The target was a carboxypeptidase-like regulatory domain-containing protein from Algoriphagus.

Target sequence: MDKPTATPIVRGQIINKDASPIIGATVIVEGTTTGTVSDANGFFELDLSLFTKKGVTLMLHYIGKETKSVDLKIIDLPKSLGQIKLKDALLK

Starting antibody Fv, with its heavy (HC) and light (LC) chains each numbered sequentially: VH: QVQLVQSGAEVKKPGASVKLSCKASGFIFTNYAISWVRQAPGQGLEWMGEIVPIIDKANYAQKFQGRVTITADTSTSTAYMELSSLRSEDTAVYYCARVPVGNLQSYSSPNKGILDSWGQGTLVTVSS VL: DIQMTQSPSSLSASVGDKVTITCHASQGIYNALAWYQQKPGKAPKPLIYAASKLQSGVPSRFSGGGSGADYTLTISSLQPEDFATYYCQQRYDSPYTFGQGTKVEIK

Predicted structure:
């Protein structure tokens, strides 16, 4: 019996510039309705099993922060992105 | 209670544009995407496009690319669909409907891919 | 685009009958399939998501099945309120296309 294939999950921690966690930041696969939010410690986990033959772009969004995008190849999952800092958005 | 209330019926001439609204209430608007689906008389459902308001990104069926614009105003919890260069074959009932965006409401909920609440529909009639 | 083909286009059935409707996708869609019920003059109503999971408030006589490119909606014992048109929709890849519909009529 072959071992089960590892689930293509991406993980990370969304933080401020001072390393404090960002709670409730939105993580969405661009062009889809697949997404999640960061928890009380800034961690997120997103199951990308529906995208097994695609590259995807994650959009990381929080009010008052510059939206960040992260490109992924599904073949590299499961993967941790480590800590991801969001920069304050510049007011015009 | 979850509601999507759409703007009233429209009568248009060929070549004109129409802009329809879809006002949401009873749920957190930014936790959902809004689809626009039309149905010509006696015909099936046709997906036109969908917006994810929290990231302000819309996707369109290729058939409508260049003629349709879908927008959302998060401050009023309202989605809009504008269709230009109208033709008689655009005569249809136009629906808006919501679909959950992933697990924005809960880490434990699986992604639900279904239009789980629909507006009442707006009839657009295009005639000379 | 992923094309969705429903079969049959229409059927006539009696109360109590078991009804099965099929939906074929032009490629595998990994169970990203929804089913809807629509009655004349009304907006569609959600029934099934993720190919087999019942939407809240949907009677247990409705069930969904299938995998890959081929999916089914089954009504185990047809009721008077089930005479309607049924649509599948894939939500695997944009554009999120519908099947052409299956009309279930009373015999």
């Amino acid at each position: 019996m072959d071992k089960p294939t590892a689930t293509p999950i991406v993980r990370g921690q969304i933080i401020n510039k001072d390393a404090s966690p960002i709670i409730g930041a939105t993580v969405i696969v661009e062009g889809t309705t697949t997404g999640t939010v960061s928890d009380a410690n800034g961690f997120f986990e997103l199951d990308l099993s529906l995208f097994t033959k695609k590259g995807v772009t994650l959009m990381l969004h929080y009010i008052g922060k510059e939206t960040k995008s992260v490109d992924l190849k599904i073949i590299d999952l499961p993967k941790s992105l480590g800590q991801i800092k969001l920069k304050d958005a510049l007011l015009k | 209670q979850v509601q999507l209330v759409q703007s009233g019926a429209e009568v248009k001439k060929p070549g004109a544009s129409v802009k329809l609204s879809c006002k949401a209430s009873g749920f957190i608007f930014t936790n959902y995407a809004i689809s626009w689906v039309r149905q010509a008389p006696g015909q099936g459902l046709e997906w036109m496009g969908e917006i994810v308001p929290i990231i302000d990104k819309a996707n369109y069926a290729q058939k409508f690319q260049g003629r349709v614009t879908i927008t959302a105003d998060t401050s009023t919890s309202t989605a809009y669909m504008e269709l230009s260069s109208l033709r008689s074959e655009d005569t249809a009932v136009y629906y808006c409907a919501r679909v959950p965006v992933g697990n924005l409401q809960s880490y434990s909920s699986p992604n639900k891919g279904i239009l789980d609440s629909w507006g009442q529909g707006t009839l657009v009639t295009v005639s000379s | 685009d992923i094309q969705m083909t429903q079969s049959p286009s229409s059927l006539s059935a009696s109360v109590g009958d078991k009804v099965t409707i099929t939906c074929h996708a032009s490629q595998g869609i990994y169970n990203a399939l929804a089913w809807y019920q629509q009655k004349p003059g009304k907006a569609p109503k959600p029934l099934i998501y993720a190919a087999s999971k019942l939407q809240s408030g949907v009677p247990s006589r409705f069930s969904g099945g299938g995998s890959g490119a081929d999916y089914t909606l089954t009504i185990s014992s047809l009721q008077p309120e089930d005479f309607a048109t049924y649509y599948c929709q894939q939500r695997y890849d944009s554009p999120y296309t519908f099947g052409q519909g299956t009309k279930v009529e009373i015999k």

All structures and binding effects here were computed, and only experiments could confirm them.

Step 1 made the edit HC N103G in CDR-H3, where the asparagine had shared a backbone hydrogen bond with target G35. The variant's predicted grip on the target tightened, and it became the template, the best design so far. The glycine only grazed target G35, T36 and V37, while HC L104 moved from target T36 and V37 to T26. Glycine's flexible backbone may have let the loop settle more comfortably.

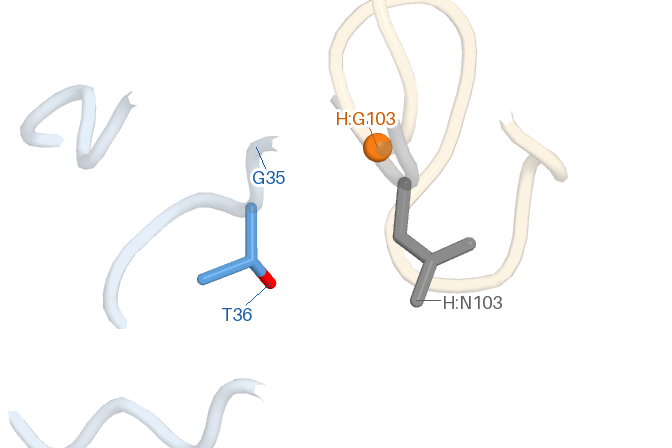
HC N103G beside target G35 and T36, with the old side chain gray, the new one orange and target residues blue. The close-ups each come from a single predicted structure, whose polar contacts are dashed; a bond that most other predictions lack is treated as absent in the text.

Step 2 combined HC I55Q, HC G102N and LC Y92W. HC I55 had packed against target I28 and M59, HC G102 had made backbone hydrogen bonds with target T33 and G35, and LC Y92 had hydrogen-bonded to target T52. Following these edits, the binder was predicted to bind far more weakly, and the template stayed. The variant could not be placed reliably on the target. Putting polar glutamine on a hydrophobic patch was one plausible cost, but any of the edits could have contributed.

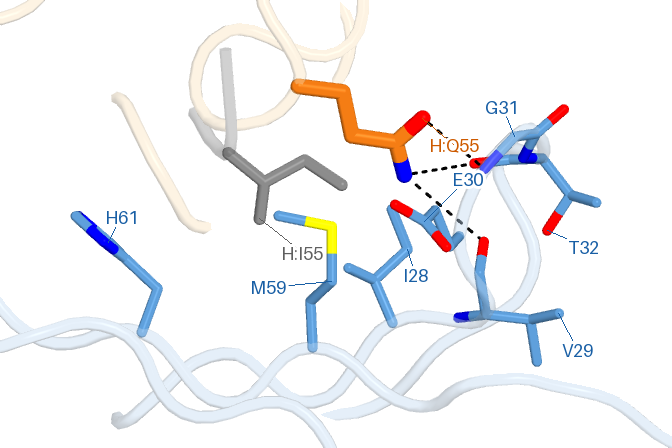
HC I55Q with target I28, M59, H61 and nearby residues.

Step 3 changed the binder by LC Y30K, replacing a CDR-L1 tyrosine that rested on target T52. What followed for predicted binding was no net effect, so the edit was not kept. The lysine hydrogen-bonded to the backbone of target S49 and packed against L50, apparently an even trade.

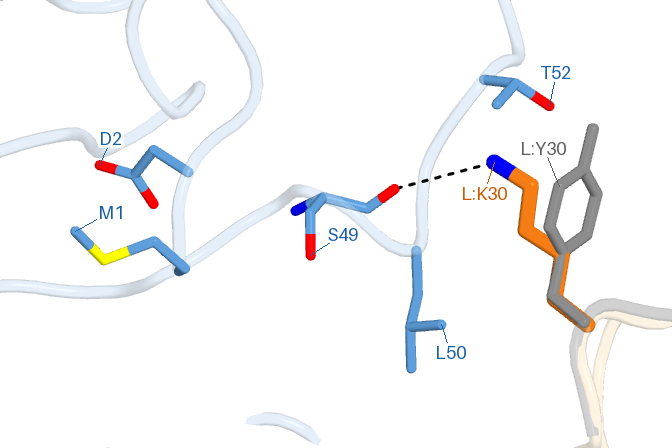
LC Y30K near target S49, L50 and T52.

Step 4 tried HC G102R alone, at the glycine whose backbone paired with target T33 and G35. Set against the template, this variant was a weaker predicted binder and was dropped. Both backbone bonds survived, and HC I54 and LC Y92 gained hydrogen bonds to target H61 and L50, respectively. However, HC V99 lost its packing on target T33, and HC N111 lost its bonds to target T33 and T34. A bulky side chain probably disturbed the loop's close fit.

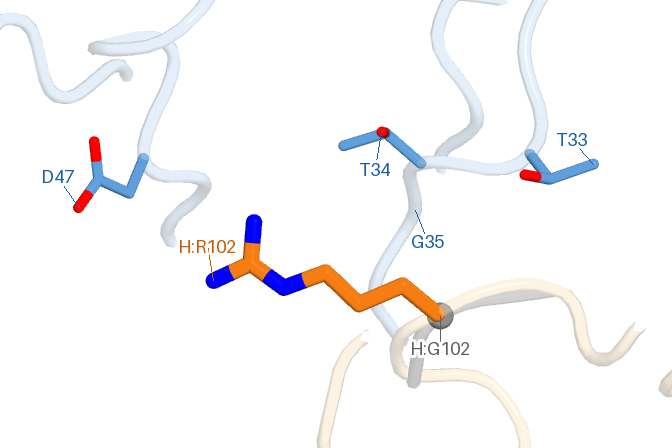
HC G102R with target T33, T34, G35 and D47.

Step 5 brought together HC N59G, HC V101L and LC Y96F. HC N59 had brushed target G31, HC V101 had packed against target I28 and T33, and LC Y96 had hydrogen-bonded to the target G31 backbone. The edits hurt predicted binding badly and were discarded. No dependable model of the complex emerged. Leucine may have been too long for the valine's niche, though that edit was never tested alone.

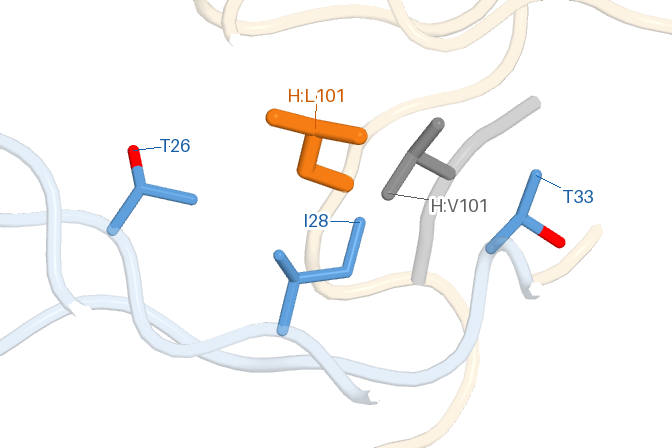
HC V101L among target T26, I28 and T33.

Step 6 made HC E50Y, HC I54T, LC Y30L and LC Y96H. HC E50 had grazed target T33, HC I54 had packed on target T26 and H61, LC Y30 had lain against target T52, and LC Y96 had bonded to target G31. Predicted affinity fell far below the template's, and nothing was kept. The binding position was too uncertain to reveal new contacts or single out a cause.

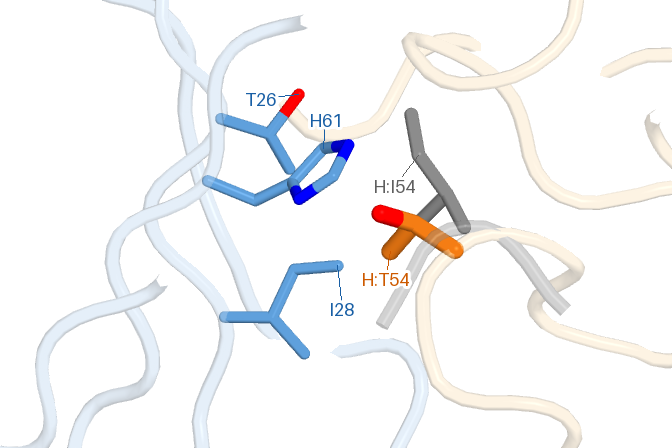
HC I54T next to target T26, I28 and H61.

Step 7 joined HC I54T with HC G102R, HC L104R and LC Y30E. HC I54 and L104 had both packed on target T26, with HC I54 also reaching H61. HC G102 had paired with target T33 and G35, and LC Y30 had touched target T52. The predicted grip loosened greatly, leaving the template unchanged. Again no placement was trustworthy. HC G102R had already been unfavorable alone, and losing hydrophobic cover over target T26 may have added to the damage.

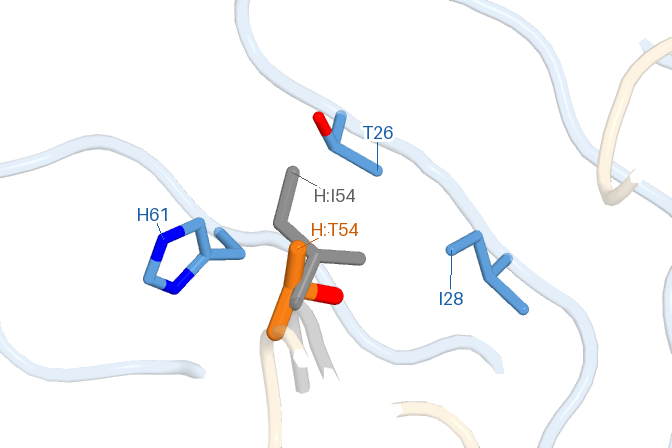
HC I54T with target T26, I28 and H61, the variant laid onto the earlier design's pose.

Step 8 introduced HC G102F, HC L104Q, LC D93L and LC Y96D. The old residues had supplied, in order, backbone bonds to target T33 and G35, packing on T26, a salt bridge to K53 and a hydrogen bond to G31. Following these edits, modelled binding was far weaker, and the variant was set aside. It had no credible bound arrangement. Every replacement of HC G102 had now accompanied a decline, consistent with a need for glycine, although only arginine was tested alone.

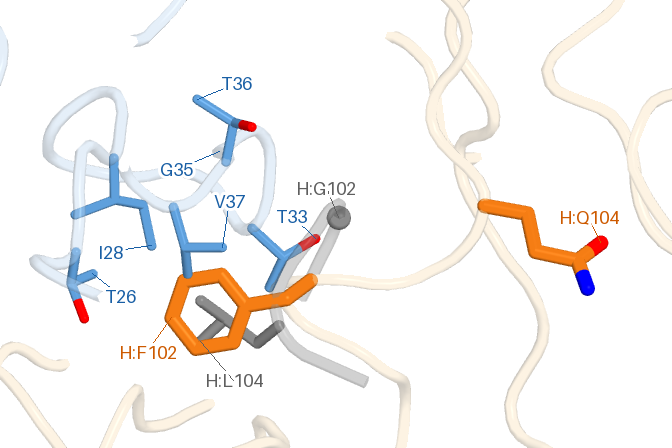
HC G102F and HC L104Q near target T26, I28, T33, G35, T36 and V37.

Step 9 changed the binder by LC Y92Q, removing the CDR-L3 tyrosine that hydrogen-bonded to target T52. The predicted result was enhanced binding, and this variant became the template. Glutamine bonded to the backbone of target L50 instead, and HC I54 gained a backbone hydrogen bond to target H61. A slim, flexible polar side chain may have suited this target loop better than a ring. Similar bonds had appeared in step 4, however, so they did not guarantee a gain.

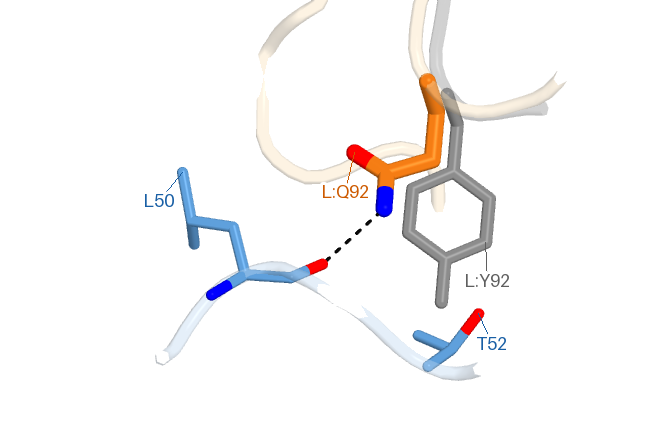
LC Y92Q beside target L50 and T52.

Step 10 returned to LC Y30K, where the tyrosine still packed on target T52. Set against the new template, the variant was predicted to be a roughly equivalent binder and was not adopted. Lysine lay against target L50 and T52, its long carbon stem presumably standing in for the ring.

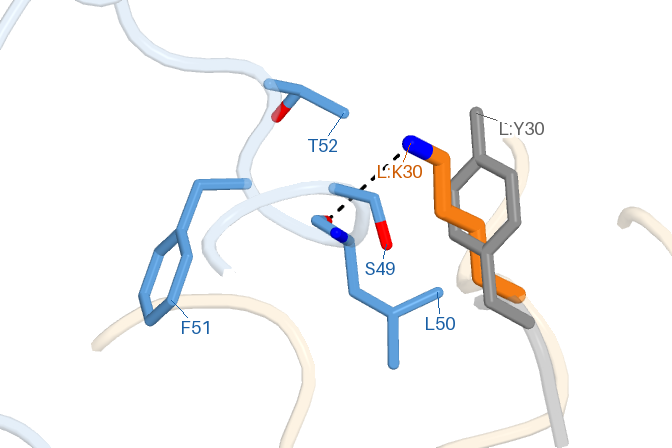
LC Y30K with target S49, L50, F51 and T52.

Step 11 tested HC V52P, HC N111H and LC Y30I. HC V52 had lightly touched target I28 and T32, HC N111 had hydrogen-bonded to target T33 and T34 while packing on T33, and LC Y30 had rested on target T52. The combination hurt predicted binding severely and was not carried forward.

The histidine only skimmed target T33, T34 and L50, while the proline packed on target G31 and the isoleucine on target L50. HC P53, V101 and P110 picked up packing on target I28, G35 and D47, respectively. Yet CDR-H2 lost the contacts of HC I54 with target H61, HC I55 with target I28 and HC K57 with target E30. Proline may have reshaped that loop, though the histidine's missing hydrogen bonds could also have mattered.

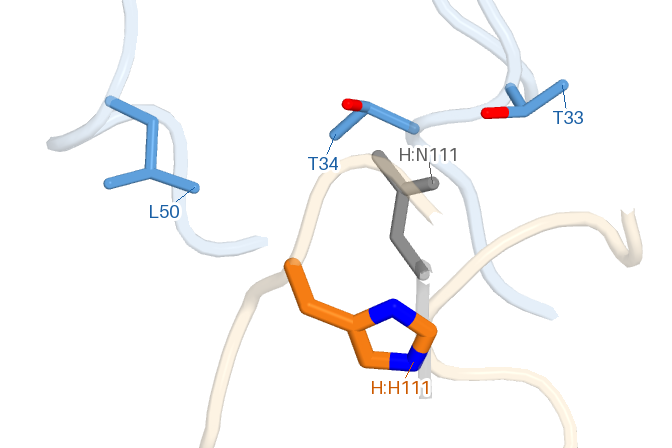
HC N111H near target T33, T34 and L50.

Step 12 made HC Q105A, at a CDR-H3 residue with no lasting target contact. Predicted affinity about matched the template's, and glutamine stayed. Alanine made no steady contact either. HC G102 lost its bond to target G35 and HC N111 lost its hold on target T33, so those particular contacts did not appear essential.

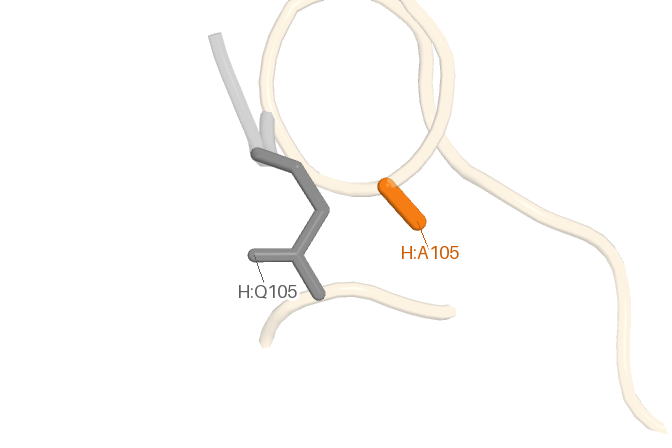
HC Q105A, with the old binder laid onto the new pose and no target residue close enough to draw.

Step 13 combined HC P53T, HC S109G, LC Y30K and LC A32V. Only LC Y30 had touched the target consistently, at T52. The predicted grip tightened, and all four edits entered the template. The lysine bonded to the backbone of target S49 and packed on L50 and T52, while the other new residues made no steady contact. HC I55 gained packing on target H61, and LC D93 on target K53. Since LC Y30K alone had been neutral, the others may have helped indirectly through loop shape, but no single edit could be credited.

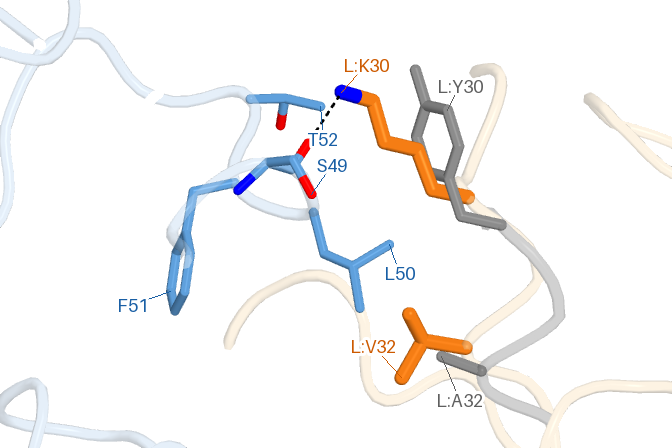
LC Y30K and LC A32V with target S49, L50, F51 and T52.

Step 14 made HC D56N, HC G113D and LC Y96F. Neither HC residue had held a steady target contact, while LC Y96 had bonded to the target G31 backbone. Following these edits, the binder was predicted to bind more strongly and became the template. HC D113 hydrogen-bonded to target T33 as HC N111 let go of it. HC N56 made no lasting contact, and LC F96, lacking the hydroxyl, just brushed target G31 and T32. Aspartate may have been a better partner for the threonine, though its effect was not isolated. Tolerance of LC Y96F here also cast suspicion on the HC edits of step 5.

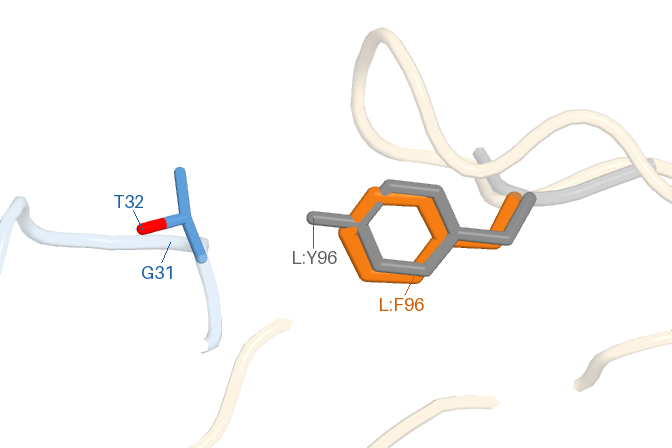
LC Y96F beside target G31 and T32.

Step 15 changed the binder by HC P100V, at a CDR-H3 proline that only grazed target T33. What followed for predicted binding was impairment, so proline stayed. Valine grazed the same residue, and the contacts did not explain the loss. Proline's rigid ring may have helped hold the loop in shape.

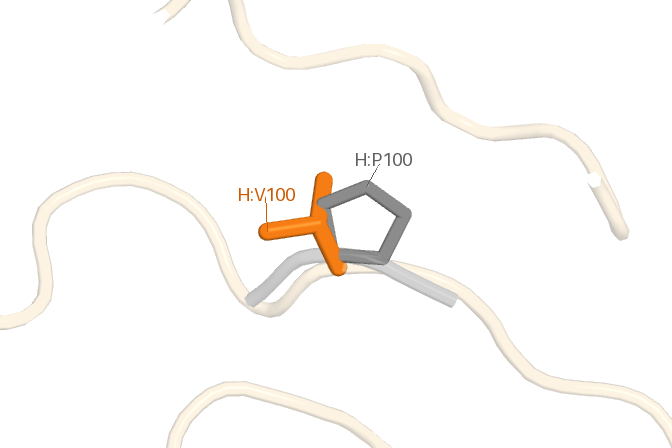
HC P100V, with no target residue close enough to draw.

The best design overall came from step 14. It carried HC P53T, D56N, N103G, S109G and G113D, together with LC Y30K, A32V, Y92Q and Y96F. It was predicted to bind far better than the starting Fv, with a confidently modelled interface.

Final sequence: VH: QVQLVQSGAEVKKPGASVKLSCKASGFIFTNYAISWVRQAPGQGLEWMGEIVTIINKANYAQKFQGRVTITADTSTSTAYMELSSLRSEDTAVYYCARVPVGGLQSYSGPNKDILDSWGQGTLVTVSS VL: DIQMTQSPSSLSASVGDKVTITCHASQGIKNVLAWYQQKPGKAPKPLIYAASKLQSGVPSRFSGGGSGADYTLTISSLQPEDFATYYCQQRQDSPFTFGQGTKVEIK

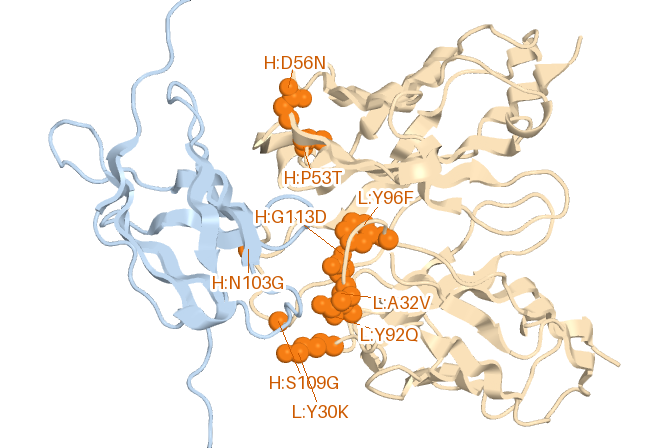
The whole final complex, with the target pale blue, the binder pale orange and side chains that differ from the start as orange spheres.

Taken together, the predictions favored hydrophobic side chains at HC I54, I55, V101 and L104, covering the target's strand residues T26, I28, M59 and H61, with HC K57 forming a salt bridge to target E30 nearby. Target T33 was a hub, packed by HC V99 and V101 and hydrogen-bonded by HC D113 and the backbone of HC G102, which also paired with target G35. This part of CDR-H3 did best with proline at HC 100 and glycines at HC 102 and 103.

Along the target loop from S49 to K53, the predictions favored glutamine at LC 92, bonding to the L50 backbone, and accepted either lysine or tyrosine at LC 30, while LC D93 lay against target K53. They argued against bulk at HC 102 and against replacing HC P100 with valine. More tentatively, because these edits came only in groups, they also disfavored proline at HC 52 and polar replacements for HC I54, I55 and L104.